# Substitutions in a nanobody designed against a DUF1643 domain-containing protein

The starting design was a nanobody modelled against a DUF1643 domain-containing protein from Pseudomonadota. All structures and binding outcomes here are computational predictions, not laboratory measurements.

Target sequence: MADRITRRHSDGGRRSTAVFSRCGVYRYALTREWGQGRRIAFVMLNPSVADHRRNDPTIARCESRARDLGATGYRIVNLFAFRATYPQELRGAADPVGPGNDATIRRAAAWADLVICAWGADGALLDRGAEVARMLRRDGYRLCHFGLTKNGAPRHPLYLPRALQPSFWD

Starting nanobody: QVQLVESGGGLVQPGRSLRLSCAASGYTFTFLVMAWYRQAPGKQRELVASILINGSTYYADSVKGRFTISRDNGKNTVYLQMNSLKPEDTAVYYCNVGSNRYWGQGTQVTVSS

In silico complex, binder last:
Amino acid sequence: MADRITRRHSDGGRRSTAVFSRCGVYRYALTREWGQGRRIAFVMLNPSVADHRRNDPTIARCESRARDLGATGYRIVNLFAFRATYPQELRGAADPVGPGNDATIRRAAAWADLVICAWGADGALLDRGAEVARMLRRDGYRLCHFGLTKNGAPRHPLYLPRALQPSFWD
Amino acid sequence: QVQLVESGGGLVQPGRSLRLSCAASGYTFTFLVMAWYRQAPGKQRELVASILINGSTYYADSVKGRFTISRDNGKNTVYLQMNSLKPEDTAVYYCNVGSNRYWGQGTQVTVSS
């Protein structure tokens, strides 16, 4: 916690917050809000280039889906807080999860009205997806997804039709 | 501040029906997730059914086919239609909205001869 930096940006009625490690290696959370009340937490694989000012293609999809569901804000948290463009980079990282990342994920679930998991097949790395799902369910949260892969992982939003609605993850 | 008021509980004979209602007040927006939980004496609180704003539902195995969750987004209200009630359905039933954020006070359902 003491090793974290919060960056803020406001534009066009959208307020954004991003939480990084001081060294910049990790992005723990990205929050965007444009109203009060209806909040979504997205649990993704790992951060890429999106920050407090701009989206990458994945975050743009999450934002569009949040707006379509009538949300007034969303928060991105990740199985692995390590910033990487390609999932295979996670295998080379000494600590891809990041210090205190579980607490950040749990705070996002408590903040949200709906928790959507969308980390894709690579969430199997270090059994991390199963570990996080188990943790959040133990805390009493109902998890949702936009679809499951053949092996039961919640699908990444870039590969799904925009009109696809979330479902409970039994 | 959100306030949840449950109603519709009571004492009924096995095989009969009850309909629970829970009205949310204090906000004008429609919640993304609404749910019913129950807690029997000496047991942990368990999820009975949940419903997303898009109408997608989940049911515990013990109630599938007998219970139906529904919602009226205009009234910010969630319902639980409980048919073919059994003694093992006896519990305090709790309304929950906003995933794990807001809870009602509970309404007693007792199924007994």
């Amino acid at each position: 916690m003491a090793d974290r930096i919060t960056r803020r940006h406001s534009d066009g009625g959208r307020r954004s917050t991003a939480v990084f490690s001081r060294c910049g290696v990790y992005r723990y959370a990205l929050t965007r809000e444009w109203g009060q009340g209806r909040r979504i937490a997205f649990v993704m694989l790992n951060p890429s280039v999106a920050d407090h000012r701009r989206n990458d293609p994945t975050i743009a999809r999450c934002e569009s889906r949040a707006r379509d569901l009538g949300a007034t804000g969303y928060r991105i948290v990740n199985l692995f807080a390590f910033r990487a463009t390609y999932p295979q980079e996670l295998r080379g990282a000494a600590d891809p999860v990041g210090p205190g990342n579980d607490a950040t994920i749990r705070r996002a679930a408590a903040w949200a009205d709906l928790v959507i998991c969308a980390w894709g097949a690579d969430g199997a790395l270090l059994d991390r997806g199963a570990e996080v799902a188990r943790m959040l369910r133990r805390d009493g949260y109902r998890l949702c997804h936009f679809g499951l892969t053949k092996n039961g992982a919640p699908r990444h939003p870039l590969y799904l039709p925009r009109a696809l609605q979330p479902s409970f993850w039994d | 501040q959100v306030q949840l008021v449950e109603s519709g509980g009571g004492l009924v004979q096995p095989g009969r029906s009850l309909r629970l209602s829970c009205a949310a007040s204090g906000y004008t927006f429609t919640f993304l997730v609404m749910a019913w939980y129950r807690q029997a004496p000496g047991k942990q609180r368990e999820l009975v059914a949940s419903i997303l704003i898009n109408g997608s539902t989940y049911y515990a195995d013990s109630v599938k086919g007998r219970f139906t969750i529904s919602r009226d987004n205009g009234k910010n209200t969630v319902y639980l239609q409980m048919n073919s009630l059994k003694p093992e359905d006896t519990a305090v039933y709790y309304c929950n909205v906003g995933s794990n954020r807001y809870w009602g006070q509970g309404t007693q359902v007792t199924v007994s001869s």

Numbering is sequential along each chain, not by an antibody scheme. The nanobody's CDR1 lay against target R38, I40 and L114, and its CDR2 covered target C144, P166 and F168. CDR3 met the region around target D113 and Y141, while framework L47 rested on target R142. All substitutions were in the nanobody, each mutant being made from and compared with the best design so far.

## F to W at position 29, R to I at position 101

F29 in CDR1 touched target G37 and R38. R101 in CDR3 formed a salt bridge with target D113, close to the like-charged R39. This mutant ranked far lower and had no reliable pose. Losing the salt bridge may have contributed.

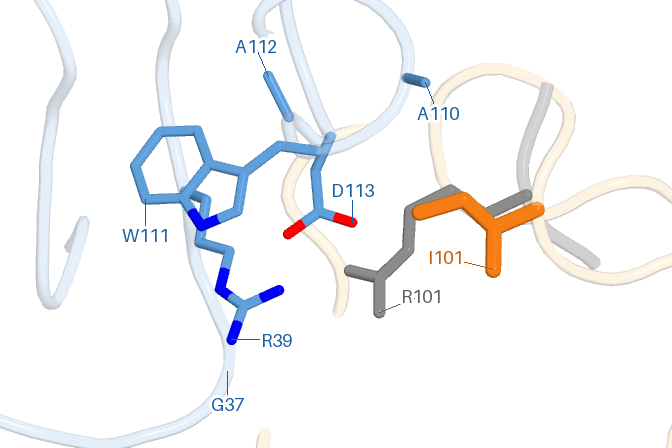
R to I at position 101 near target R39 and D113, with the old side chain gray, the new one orange and target residues blue. Dashes in these pictures mark polar contacts in a single prediction; only those that persist from model to model count as bonds in the text.

## S to H at position 50, L to V at position 52, S to A at position 99

In CDR2, S50 touched target F168, and L52 lay against target C144, P166 and F168. S99 in CDR3 shared a backbone hydrogen bond with target D113. Predicted affinity was much lower. The binding mode became uncertain, and no single substitution could be blamed.

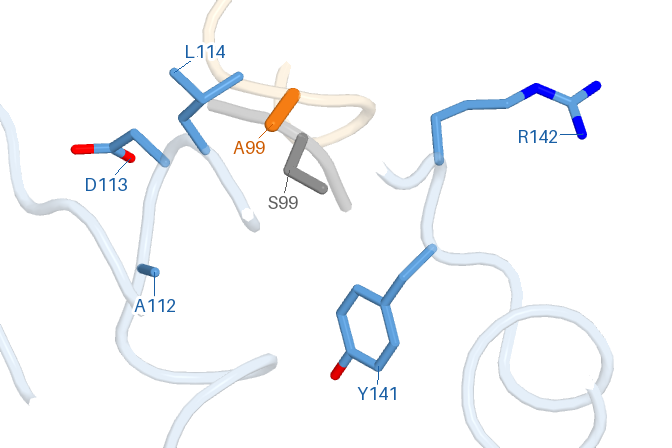
S to A at position 99 near target D113 and R142.

## L to Y at position 52, I to L at position 53, R to Y at position 101

I53 only grazed target R38 and L69, whereas L52 covered the patch around target P166 and R101 paired with target D113. The combination was predicted to be very harmful, leaving no dependable pose. Extra bulk at 52 or lost charge at 101 could be responsible.

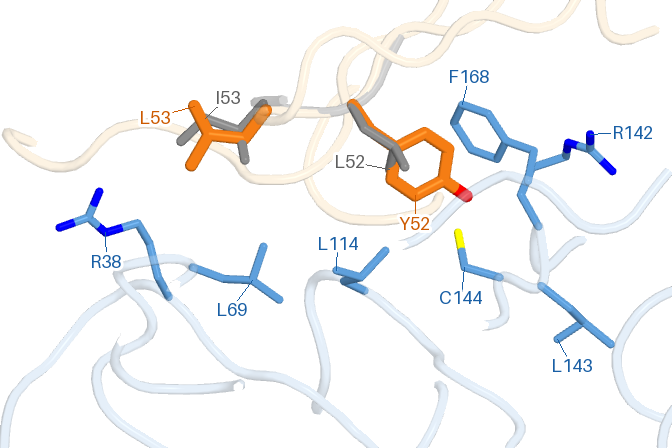
L to Y at position 52 and I to L at position 53, overlaid on the earlier pose near target L69 and F168.

## I to L at position 51, L to V at position 52, T to N at position 57

In CDR2, I51 and T57 brushed target F168, which L52 contacted more fully. The mutant ranked lower and could not be placed confidently. The shorter valine may have left the patch underfilled.

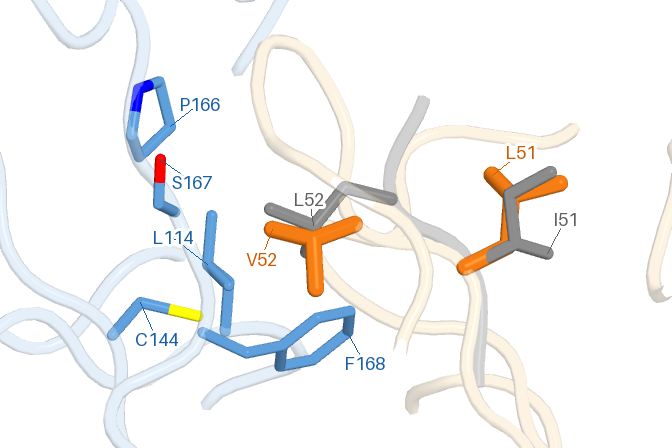
L to V at position 52 and I to L at position 51, overlaid on the earlier pose near target P166 and F168.

## S to N at position 99

S99 lay against target D113, bonded backbone to backbone. This substitution was predicted to stabilize the complex greatly and was carried forward. N99 stayed against target D113, exchanging that bond for one to the backbone of target R142. R101 gained hydrogen bonds to the backbone of target A110, W111 and A112, although Y58 lost contact with target R142. The longer amide side chain probably helped seat CDR3 against exposed backbone.

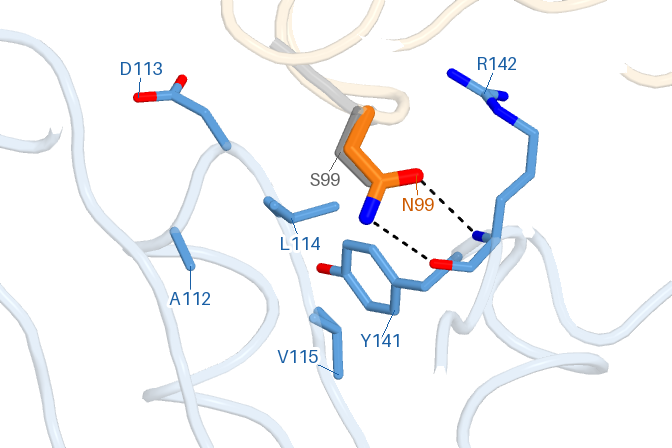
S to N at position 99 near target D113 and R142.

## T to E at position 30, N to H at position 54, N to V at position 99

T30 in CDR1 skimmed target R38, N54 in CDR2 hydrogen-bonded to target Q165, and N99 to the backbone of target R142. Predicted affinity fell sharply, and no clear pose emerged. Valine's side chain cannot hydrogen-bond, a possible cause.

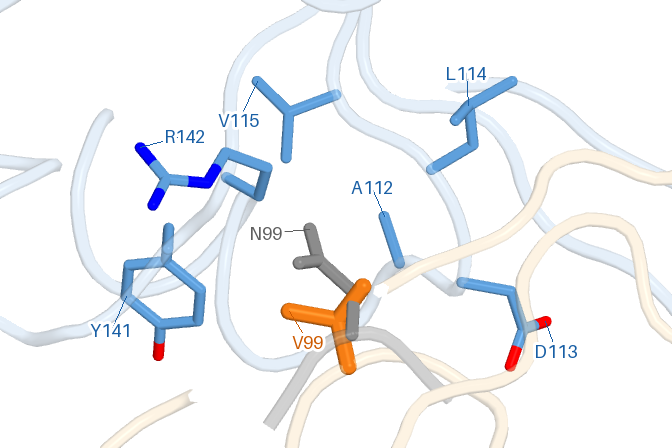
N to V at position 99 near target D113 and R142.

## L to Q at position 32, N to S at position 96, N to E at position 100

L32 in CDR1 nestled against target R38, I40, D113 and L114. In CDR3, N96 hydrogen-bonded to target R142, and N100 to the backbone of target D139. The mutant ranked far lower, with its placement unresolved. Glutamine may suit the nonpolar target I40 and L114 poorly.

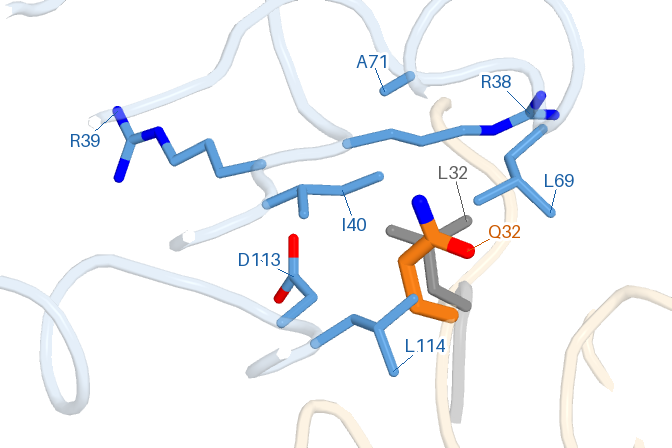
L to Q at position 32, overlaid on the earlier pose near target I40 and L114.

## L to N at position 52

L52 rested on target C144, P166 and F168. This substitution alone was predicted to destabilize the complex severely, and no trustworthy pose remained. Asparagine is close to leucine in size, suggesting that the patch needs a nonpolar partner.

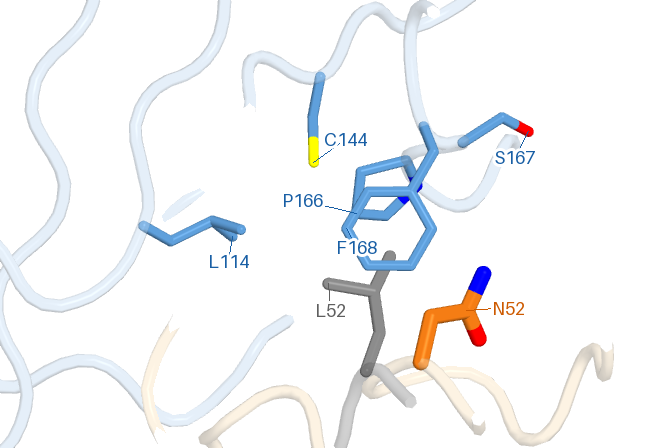
L to N at position 52 near target C144, P166 and F168.

## V to D at position 33, G to F at position 98, N to Y at position 99

V33 in CDR1 touched target L114 and F168. G98 in CDR3 grazed target A112 and D113, and N99 linked target D113 and R142. Together the substitutions were predicted to be very harmful, with no settled pose. Aspartate near target D113 may have been repelled, or the aromatic rings may have crowded CDR3.

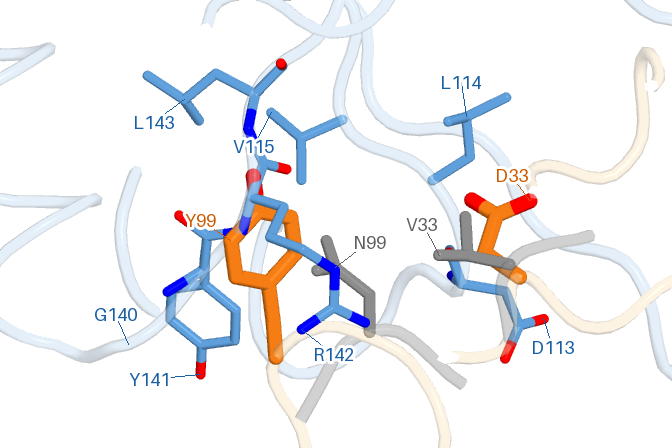
N to Y at position 99 and V to D at position 33, overlaid on the earlier pose near target D113 and L114.

## S to N at position 50, Y to L at position 58, N to S at position 99

S50 and Y58 in CDR2 both touched target F168, Y58 also reached target D170, and N99 bonded to target R142. Predicted affinity was far lower and the pose uncertain. Restoring serine presumably surrendered the earlier gain, though the CDR2 substitutions may also have mattered.

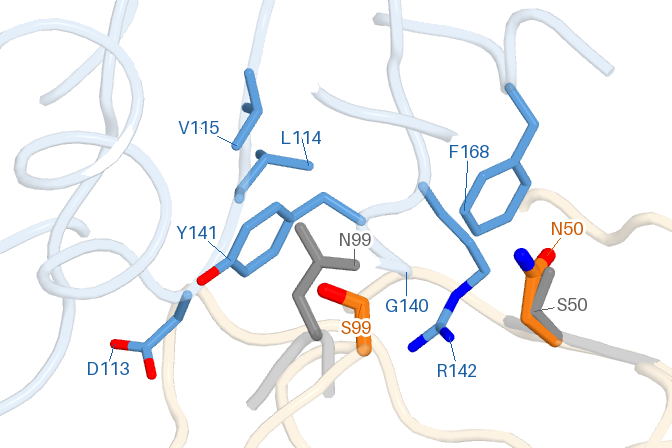
N to S at position 99 and S to N at position 50, overlaid on the earlier pose near target R142 and F168.

## L to W at position 52

L52 sat against target C144, P166 and F168. The mutant ranked much lower. W52 kept target P166 but contacted L69 and L114 in place of C144 and F168. Despite new contacts by L32, L47 and I53, F29 lost its packing against target R38, N54 against target Q165, and Y58 against target F168. The indole was probably too large, shifting the interface.

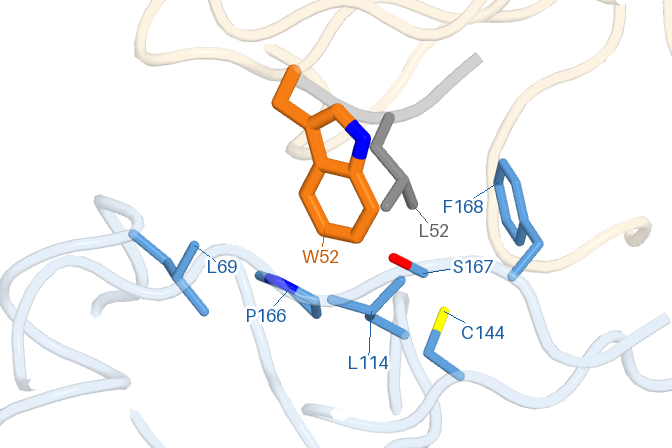
L to W at position 52 near target L69, L114 and P166.

## V to Q at position 33, N to R at position 54

V33 lay against target L114 and F168, and N54 hydrogen-bonded to target Q165. The pair was predicted to be helpful, and both were kept. Q33 still touched target F168 and added hydrogen bonds to target R142 and the backbone of D113. R54 stayed against target Q165 and bonded to the backbone of target D68. Both longer side chains seem to have reached new polar partners, but their contributions were not separated.

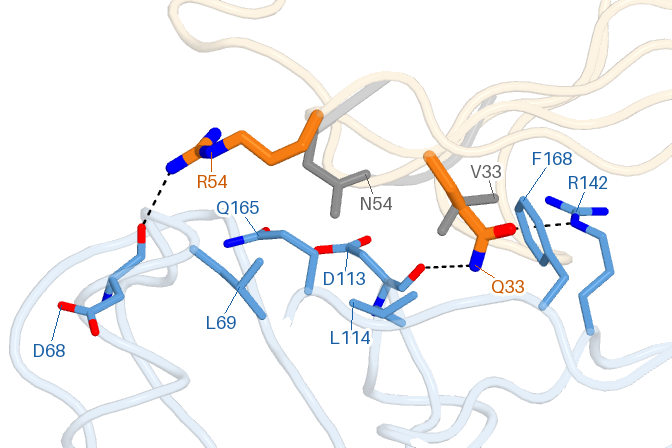
V to Q at position 33 and N to R at position 54 near target D68, D113 and R142.

## T to D at position 30, S to G at position 56, N to V at position 96

T30 skimmed target R38, S56 in CDR2 brushed target P166, S167 and F168, and N96 hydrogen-bonded to target R142. Predicted affinity was higher, and this became the best design so far. The new residues made only marginal contact, which does not explain the gain. However, the backbones of G98 and N99 formed hydrogen bonds to target R142 and D113, respectively, suggesting that CDR3 had settled better.

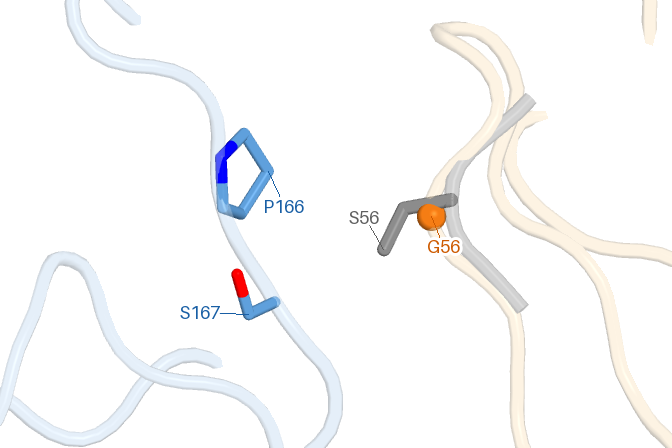
S to G at position 56 near target P166 and S167.

## S to W at position 50, L to F at position 52, N to Q at position 99

S50 touched target F168, L52 covered target C144 and P166 through F168, and N99 bridged target D113 and R142. The mutant was predicted to destabilize the complex greatly and lacked a credible pose. Every replacement was larger, so crowding is plausible.

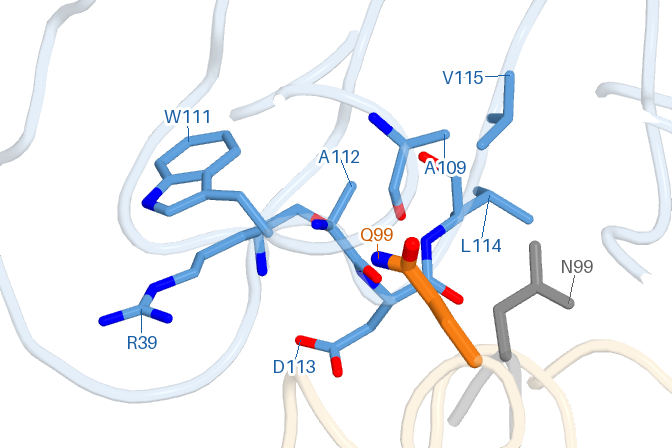
N to Q at position 99, overlaid on the earlier pose near target D113 and V115.

## D to R at position 30, L to D at position 52

D30 was at the fringe of target R38, while L52 occupied the patch around target P166. This mutant ranked far lower, with no firm pose. A charge on the nonpolar patch was probably costly, and R30 may have repelled target R38.

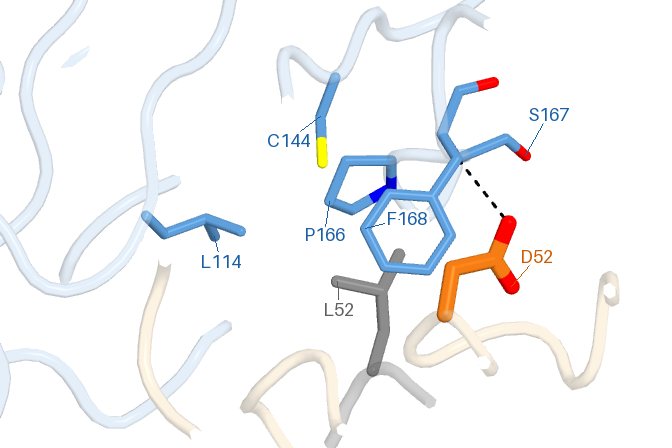
L to D at position 52 near target C144, P166 and F168.

## D to N at position 30, L to I at position 52, I to F at position 53

D30 and I53 grazed target R38 and L69, respectively, and L52 covered target C144 and P166 through F168. Predicted affinity dropped steeply. N30 and F53 remained peripheral, while I52 exchanged target S167 for L114. Although L32, G56 and N99 gained contacts, Q33 lost its hydrogen bond to target D113, framework Y37 its bond to target R142, and R54 its contact with target Q165. Altered side-chain shapes may have shifted the nanobody.

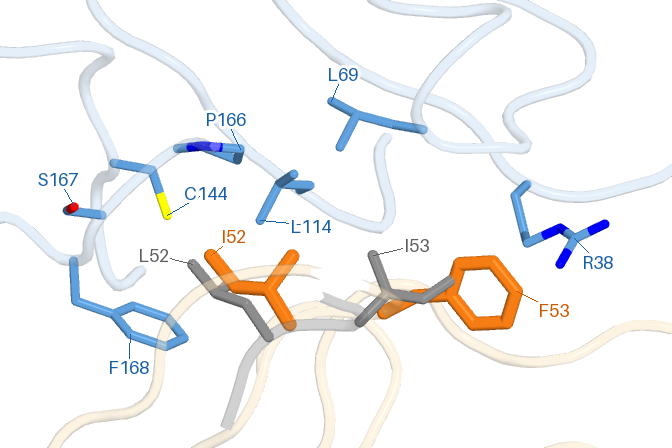
L to I at position 52 and I to F at position 53 near target L69, L114 and F168.

## The best design and what the predictions favor

The best design carried D30, Q33, R54, G56, V96 and N99. It ranked far higher than the start and had a confidently predicted interface.

Final sequence: QVQLVESGGGLVQPGRSLRLSCAASGYTFDFLQMAWYRQAPGKQRELVASILIRGGTYYADSVKGRFTISRDNGKNTVYLQMNSLKPEDTAVYYCVVGNNRYWGQGTQVTVSS

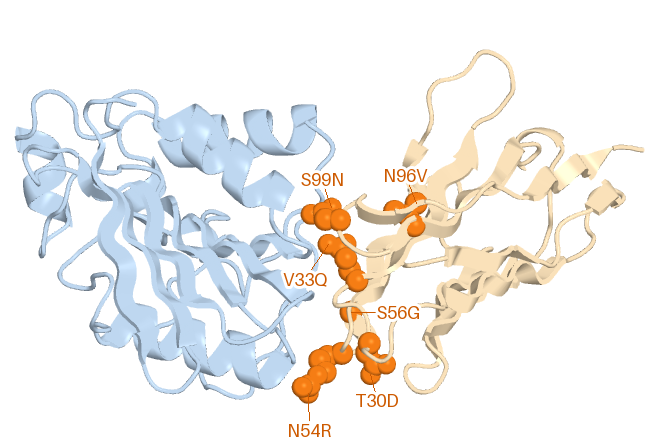
The final complex, with the target pale blue, the nanobody pale orange and side chains differing from the start as orange spheres.

The predictions favor a moderately sized nonpolar side chain against target C144, P166 and F168. Leucine at nanobody position 52 served best: asparagine and tryptophan were each predicted to be very harmful alone, and every combination replacing it ranked lower. Nearby, the best design retained S50 and Y58 against target F168, and L32 against target I40 and L114.

Around target D113 and R142, the predictions favor hydrogen-bonding groups that reach the target's backbone. Asparagine at nanobody position 99 gave the only isolated gain, and R101 supplied a salt bridge and further backbone bonds. Q33 and R54 were favored as a pair. The results argue against polar or oversized residues at 52 and, less directly, against replacing N99 or R101, since those replacements were tested only in combinations.